Fitting a minibinder to ribosomal protein mL53

How does a small protein grip a surface that mixes oily side chains with exposed backbone and scattered charges? That is the problem posed by this largely helical site on the large ribosomal subunit protein mL53. Hydrocarbon is best buried, while polar groups need a new partner if they lose contact with water.

The target sequence is: MGQLGVALRTLRSNVNLFRAIAKCQVAFDPYDYRSVSAREFLRRVNSPRVRRANPRLVVEATVRDGGGSGGAELVISFLDGRTLTLQPLDVDVKTIEREIALNIPVLTIYKLFEEETSGSAGFKG

The starting binder, a 66-residue helical miniprotein, is: DPDYSPEIQKVAEMIYVLFMEMDEQKRADPGIVSQTESLLDRLRQLDPELGDQFRSFFEKRVRRYQ

Structure prediction before any mutation:
């Protein structure tokens, strides 16, 4: 799977990953060092590049009062309504993006490609 | 709103990743094409309708970059 491995690396560094996502809910304890990557993920998803690639992406952030041990949680809602819940403790943001990329539902993939074929842009919202 | 088996999910995700790589390179790289064709054959074995739909998407992409 050499080409698949290269493609996964490219996808993780590419804003196209976020085109598959309807909503990101990010909760983290800002004093918990294990949650640094959740904060970095939040920064990336709010970047101008991602906003241009997916203007309808909804991002919600919640600060946990965990006193440095509250961790983090991400709830990723895909275009088809299915969700992925991650608790990224002491992992880097690339690992978060890889987990999202490996869990994109079939119906979300179909919707992305169907919209491209029809020439109709956008996420119904 | 069909529930797809885990194997179908995994194969479809691999195809998606390879499509995105083709788009990034703006080329129908022979290695990517060959690997995608194998996955499309597998997908059609698992779900003929979905496999045919994904193959149609694939053929449009290959033509676009040829």
């Amino acid at each position: 799977m050499g080409q698949l491995g290269v493609a996964l690396r490219t996808l993780r560094s590419n804003v196209n990953l976020f085109r598959a996502i309807a909503k990101c809910q990010v909760a983290f304890d800002p004093y918990d060092y294990r949650s640094v990557s959740a904060r970095e993920f939040l920064r990336r998803v709010n970047s101008p590049r991602v906003r241009r690639a997916n203007p309808r992406l909804v991002v919600e952030a919640t600060v946990r009062d965990g006193g440095g041990s509250g961790g983090a949680e991400l709830v990723i809602s895909f275009l088809d309504g299915r969700t992925l819940t991650l608790q990224p403790l002491d992992v880097d943001v690339k690992t978060i993006e890889r987990e999202i990329a490996l869990n994109i539902p079939v119906l979300t993939i179909y919707k992305l490609f169907e919209e491209e074929t029809s020439g109709s842009a956008g996420f119904k919202g | 709103d069909p529930d797809y088996s885990p194997e179908i999910q995994k194969v479809a995700e691999m195809i998606y990743v390879l499509f995105m790589e083709m788009d990034e390179q703006k080329r129908a790289d022979p290695g990517i094409v060959s690997q995608t064709e194998s996955l499309l054959d597998r997908l059609r074995q698992l779900d003929p309708e979905l496999g045919d739909q994904f193959r149609s998407f694939f053929e449009k992409r290959v033509r676009r970059y040829q």

All structures and binding outcomes here are computed, not measured. Each variant is built on the working design, the best one so far, and compared with it.

We begin with leucine in place of Gln35, a residue on the binder's second helix that hydrogen-bonds to the backbone of target Leu4. The predicted result is a setback. Leucine rests against target Gln3 but cannot make that bond, and binder Met20 and Glu21 also lose contacts. The extra oiliness apparently does not cover these losses.

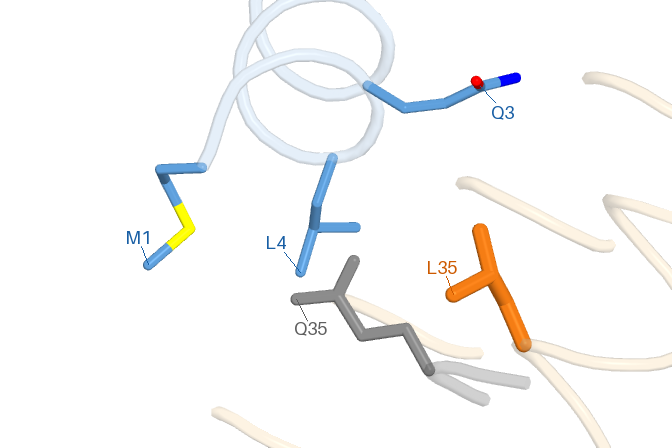
Leucine in place of Gln35 near target Gln3 and Leu4, with the old side chain gray, the new one orange and target residues blue. Only one of the repeated predictions is pictured each time, with dashes for its possible hydrogen bonds; the text follows the consensus of the predictions, so the two can differ.

Next comes methionine in place of Ala12, which sits on the binder's first helix against target Val106. Compared with the working design, its predicted binding is far worse. No reliable bound arrangement emerges, perhaps because a space that suits a methyl group cannot take a long chain.

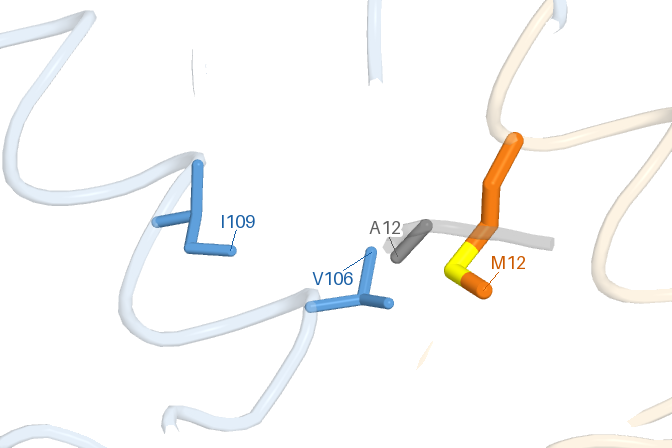
Methionine in place of Ala12, beside target Val106 and Ile109.

Another variant has asparagine in place of Gln9 and arginine in place of Gln35. Binder Gln9, on the first helix, touches target Val106 and hydrogen-bonds to its backbone, while Gln35 bonds to the backbone of target Leu4. With both mutations present, the hold is expected to loosen sharply. The binder's placement becomes uncertain. Asparagine may be too short and arginine too bulky, but their effects cannot be separated.

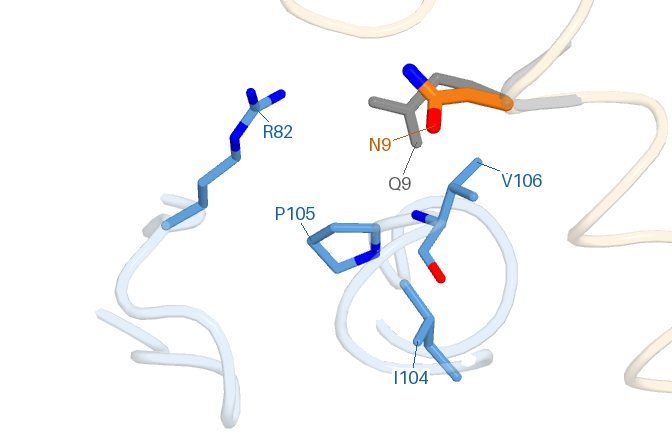
Asparagine in place of Gln9, laid onto the earlier pose near target Ile104, Pro105 and Val106.

Tyrosine in place of Gln9 changes that same contact with target Val106 on its own. The prediction is a large setback, with no dependable docking. A rigid ring probably cannot reproduce the way glutamine's slender, flexible amide reaches the backbone.

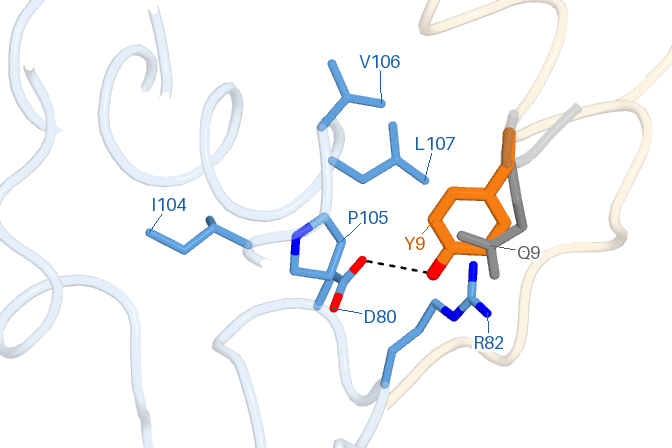
Tyrosine in place of Gln9, near target Arg82, Ile104, Pro105 and Val106.

On the binder's third helix, leucine in place of Arg61 replaces a residue that lies against target Phe113 and forms a salt bridge with Glu116. Its computed binding is judged far worse than the working design's, and the model cannot place it with confidence. Leucine gives up both charge and reach, and either could matter.

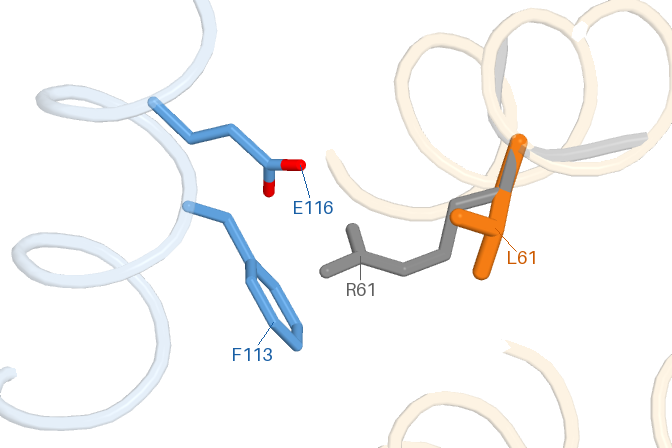
Leucine in place of Arg61, laid onto the earlier pose beside target Phe113 and Glu116.

Now take glutamate in place of Gln9 together with phenylalanine in place of Gln53. The old binder residues touch target Val106 and, from the third helix, Tyr110. Given this pair, the modelled grip weakens greatly, leaving no trustworthy complex. Glutamate lacks glutamine's hydrogen-bond donor, which could matter next to backbone, though the new ring may equally be responsible.

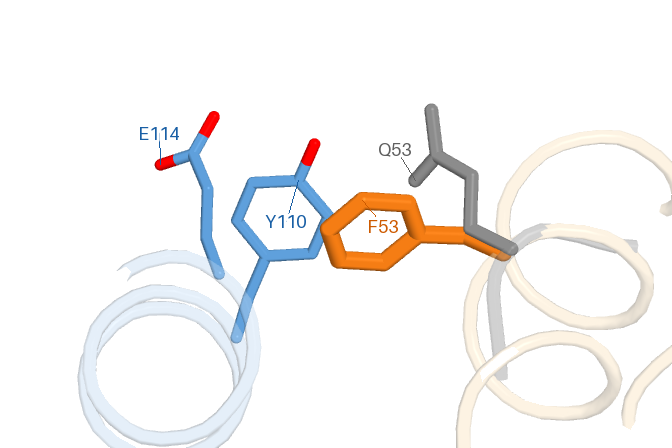
Phenylalanine in place of Gln53, laid onto the earlier pose near target Tyr110 and Glu114.

Glutamine in place of Lys60 alters a third-helix residue that leans on target Thr117. In prediction, this is a neutral change. Glutamine hydrogen-bonds to the threonine, but binder Tyr16 and Met20 lose some packing, and binder Asp23 comes near the like-charged target Glu116. The gains and losses may cancel, and the working design keeps its lysine.

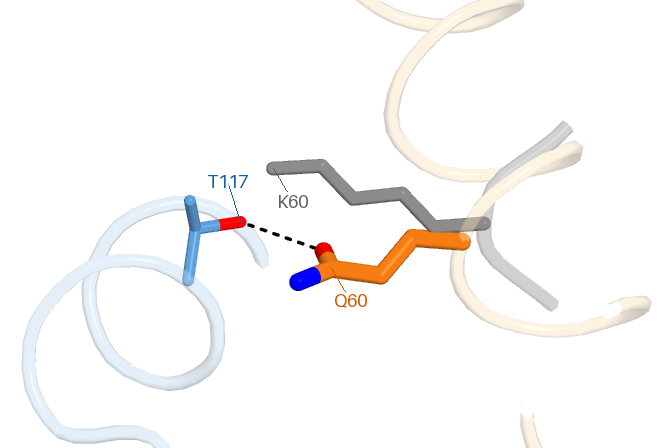
Glutamine in place of Lys60, beside target Thr117.

Tryptophan in place of Arg61 revisits the binder residue that meets target Phe113 and pairs with Glu116. Set against the working design, its predicted binding is better. The indole lies on target Glu116 and Thr117, while binder Leu50 gains contact with target Tyr110 and binder Phe54 with Phe113, a residue that binder Met20 no longer touches. The salt bridge thus looks dispensable. Given leucine's result, the position seems to need a side chain long or broad enough to cover this patch. Trp61 joins the working design.

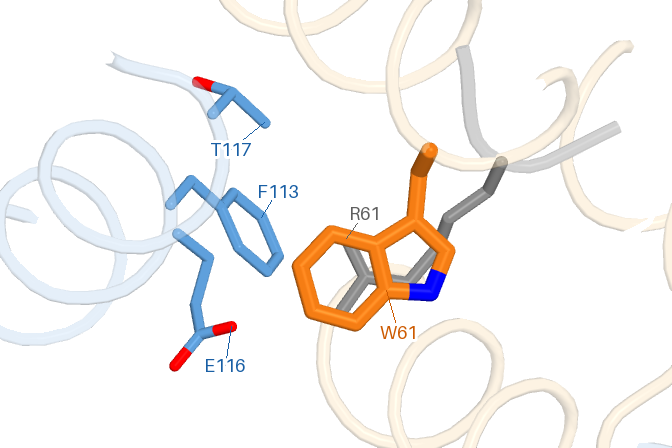
Tryptophan in place of Arg61, near target Phe113, Glu116 and Thr117.

Phenylalanine in place of Tyr16 removes a hydroxyl from the binder's first helix, where the ring nestles among target Leu11, Ile104, Ile109, Leu112 and Phe113. With this mutation, the hold is expected to loosen greatly. No convincing bound structure is found, and the ring's oily contacts do not explain why so small a change costs so much.

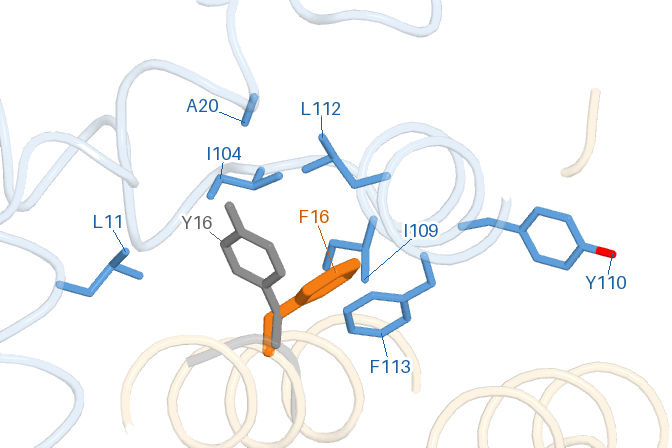
Phenylalanine in place of Tyr16, laid onto the earlier pose among target Leu11, Ile104, Ile109, Leu112 and Phe113.

Next door is phenylalanine in place of Val17, a binder residue that touches target Leu11 in the working design. The computed outcome is a large improvement. The ring keeps that contact and extends to target Ala101 and Ile104, while binder Tyr16 gains contact with target Ala20. Phenylalanine probably fills a hydrophobic space that valine leaves partly empty. Phe17 is carried forward.

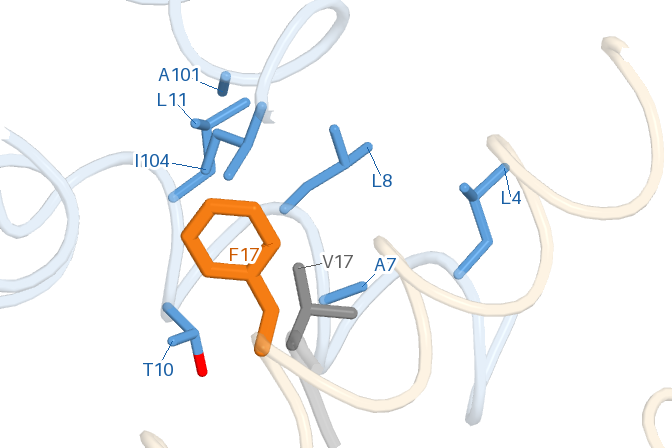
Phenylalanine in place of Val17, among target Leu11, Ala101 and Ile104.

The next variant combines histidine in place of Asp3 with tyrosine in place of Glu13. Binder Asp3, in the opening loop, forms a salt bridge with target Arg82. Glu13, on the first helix, touches target Leu102 and hydrogen-bonds to the backbone of Asn103 and Ile104. Predicted binding comes out far below the working design's. Histidine finds no lasting partner, and tyrosine touches target Leu4 and Leu102 without making the backbone bonds. Either loss of polar contacts could be to blame.

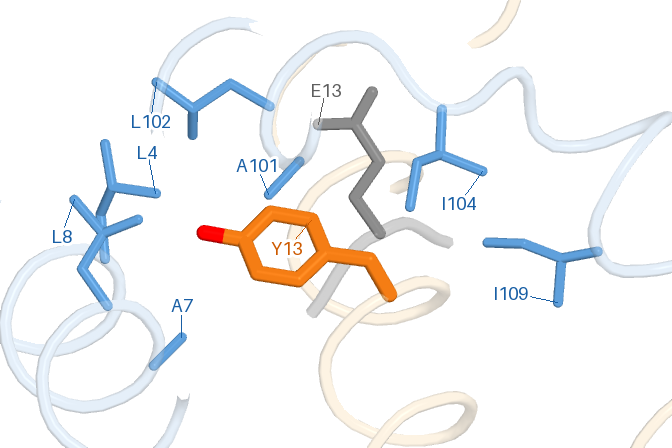
Tyrosine in place of Glu13, near target Leu4, Leu102 and Ile104.

Tyrosine in place of Phe17 adds a hydroxyl to the binder ring that meets target Leu11, Ala101 and Ile104. With it present, the modelled hold slackens greatly. The binder shifts, tyrosine makes no stable contact, and binder Pro2, Gln9 and Glu13 lose interactions too. The oily recess probably offers the hydroxyl neither room nor a partner.

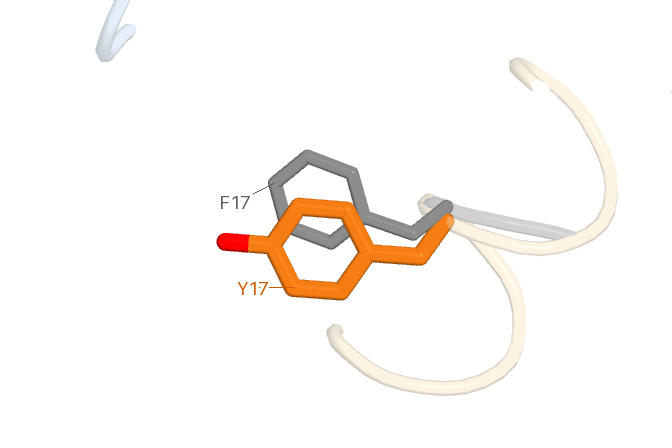
Tyrosine in place of Phe17, with the old binder laid onto the new pose.

Glutamine in place of Glu13 now comes with phenylalanine in place of Tyr16. Binder Glu13 bonds to the backbone of target Asn103 and Ile104. Tyr16 at this stage bonds to the backbone of target Asn16 and touches Ala20, Ile104, Ile109, Leu112 and Phe113. The pair is a predicted improvement, and both mutations enter the working design.

Gln13 bonds to the backbone of target Leu102 and Ile104, where a neutral amide that can both donate and accept may fit more comfortably than a charge. Phe16 gives up target Asn16 and Ala20 but keeps the other contacts. The same mutation fared badly beside Glu13 and Val17, so its effect seems to depend on its neighbors, and neither change can take sole credit here.

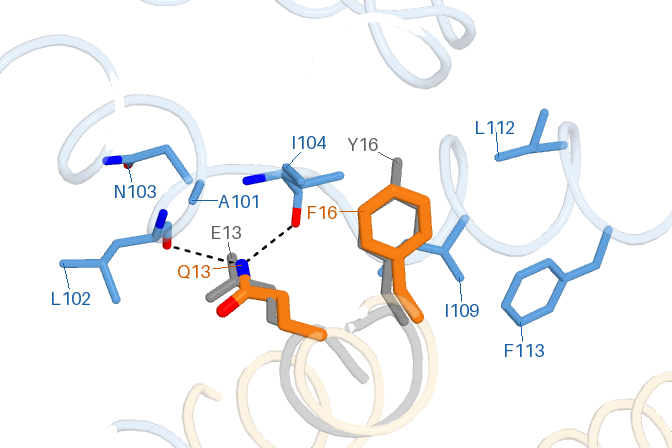
Glutamine in place of Glu13 and phenylalanine in place of Tyr16, near target Leu102, Ile104, Ile109 and Phe113.

Arginine in place of Gln9 is paired with serine in place of Arg64. Binder Gln9 now bonds to the backbone of target Ile104 and touches Val106, while Arg64, on the third helix, bridges to target Glu116 and sits near the like-charged Arg19. Against the working design, computed binding is worse. Arg9 still touches Val106 but lacks the backbone bond, serine has no steady contact, and binder Asp3 loses its salt bridge. These losses plausibly outweigh any relief from repulsion.

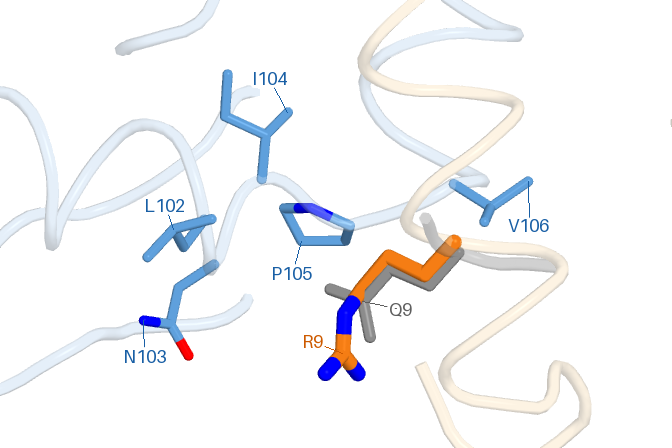
Arginine in place of Gln9, near target Ile104, Pro105 and Val106.

Valine in place of Phe16 shrinks the binder side chain lodged among target Ile104, Ile109, Leu112 and Phe113. With valine there, the grip is expected to weaken drastically, and the docking becomes unreliable. Valine is oily, but probably too short to span this patch as a ring does.

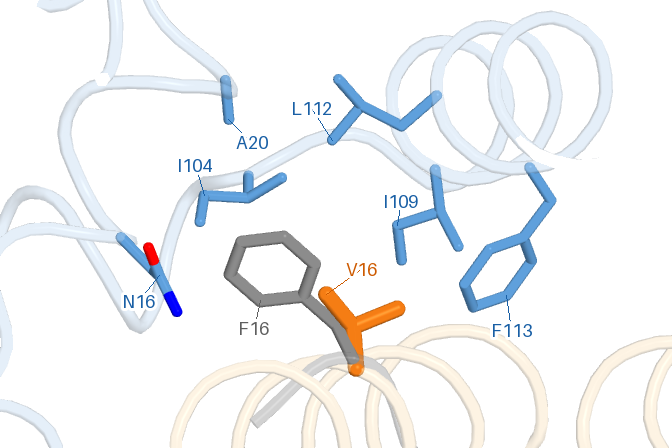
Valine in place of Phe16, near target Ile104, Ile109, Leu112 and Phe113.

Tyrosine in place of Phe16 and valine in place of Phe17 together restore the binder's original residues. Phe16 occupies the patch just described, and Phe17 touches target Leu8, Leu11 and Ala101. The prediction is a setback. Tyrosine keeps the ring's contacts, adds target Leu11 and bonds to the backbone of Asn16, while valine reaches only Ala7 and Leu11. The smaller residue at 17 is the likelier cause, given the earlier gain from enlarging it.

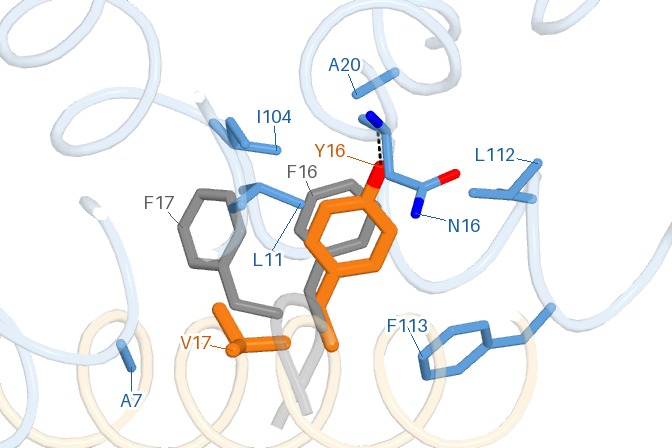
Tyrosine in place of Phe16 and valine in place of Phe17, near target Ala7, Leu11, Asn16 and Phe113.

The best design overall therefore carries Gln13, Phe16, Phe17 and Trp61. It has a confidently modelled interface and is predicted to bind far better than the starting design.

Its sequence is: DPDYSPEIQKVAQMIFFLFMEMDEQKRADPGIVSQTESLLDRLRQLDPELGDQFRSFFEKWVRRYQ

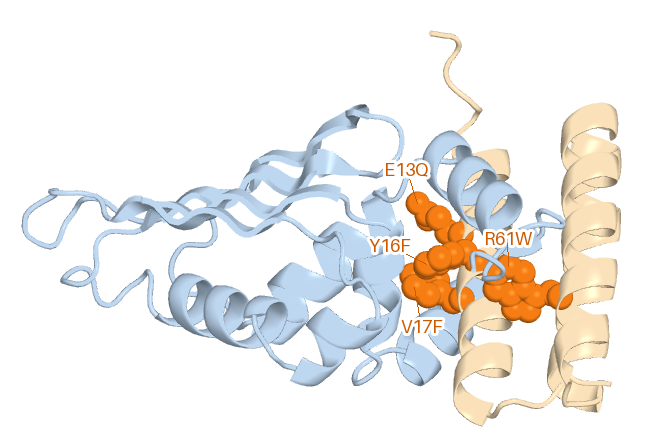
The final complex, with the target pale blue, the binder pale orange and side chains that differ from the start as orange spheres.

For this target, the predictions favor aromatic packing bordered by backbone hydrogen bonds. Binder position 17 suits phenylalanine, against target Leu8, Leu11 and Ala101. Position 16 wants a ring against target Ile104, Ile109, Leu112 and Phe113, with phenylalanine favored only in the company of Gln13 and Phe17. Position 61 suits a broad tryptophan over target Phe113, Glu116 and Thr117, alongside binder Phe54 and Phe57, which cover target Tyr110 and Phe113 but were never varied.

Around that core, the predictions favor glutamines at binder positions 9 and 13 to meet the target backbone around Ile104, a small residue at 12, and keeping Gln35. The salt bridges from binder Asp3 and Arg64 look worth preserving, though neither residue was changed alone, while position 60 accepts lysine or glutamine. They argue against bulk at 9 or 12, a hydroxyl on the ring at 17, and smaller aliphatic side chains at 16, 17 or 61.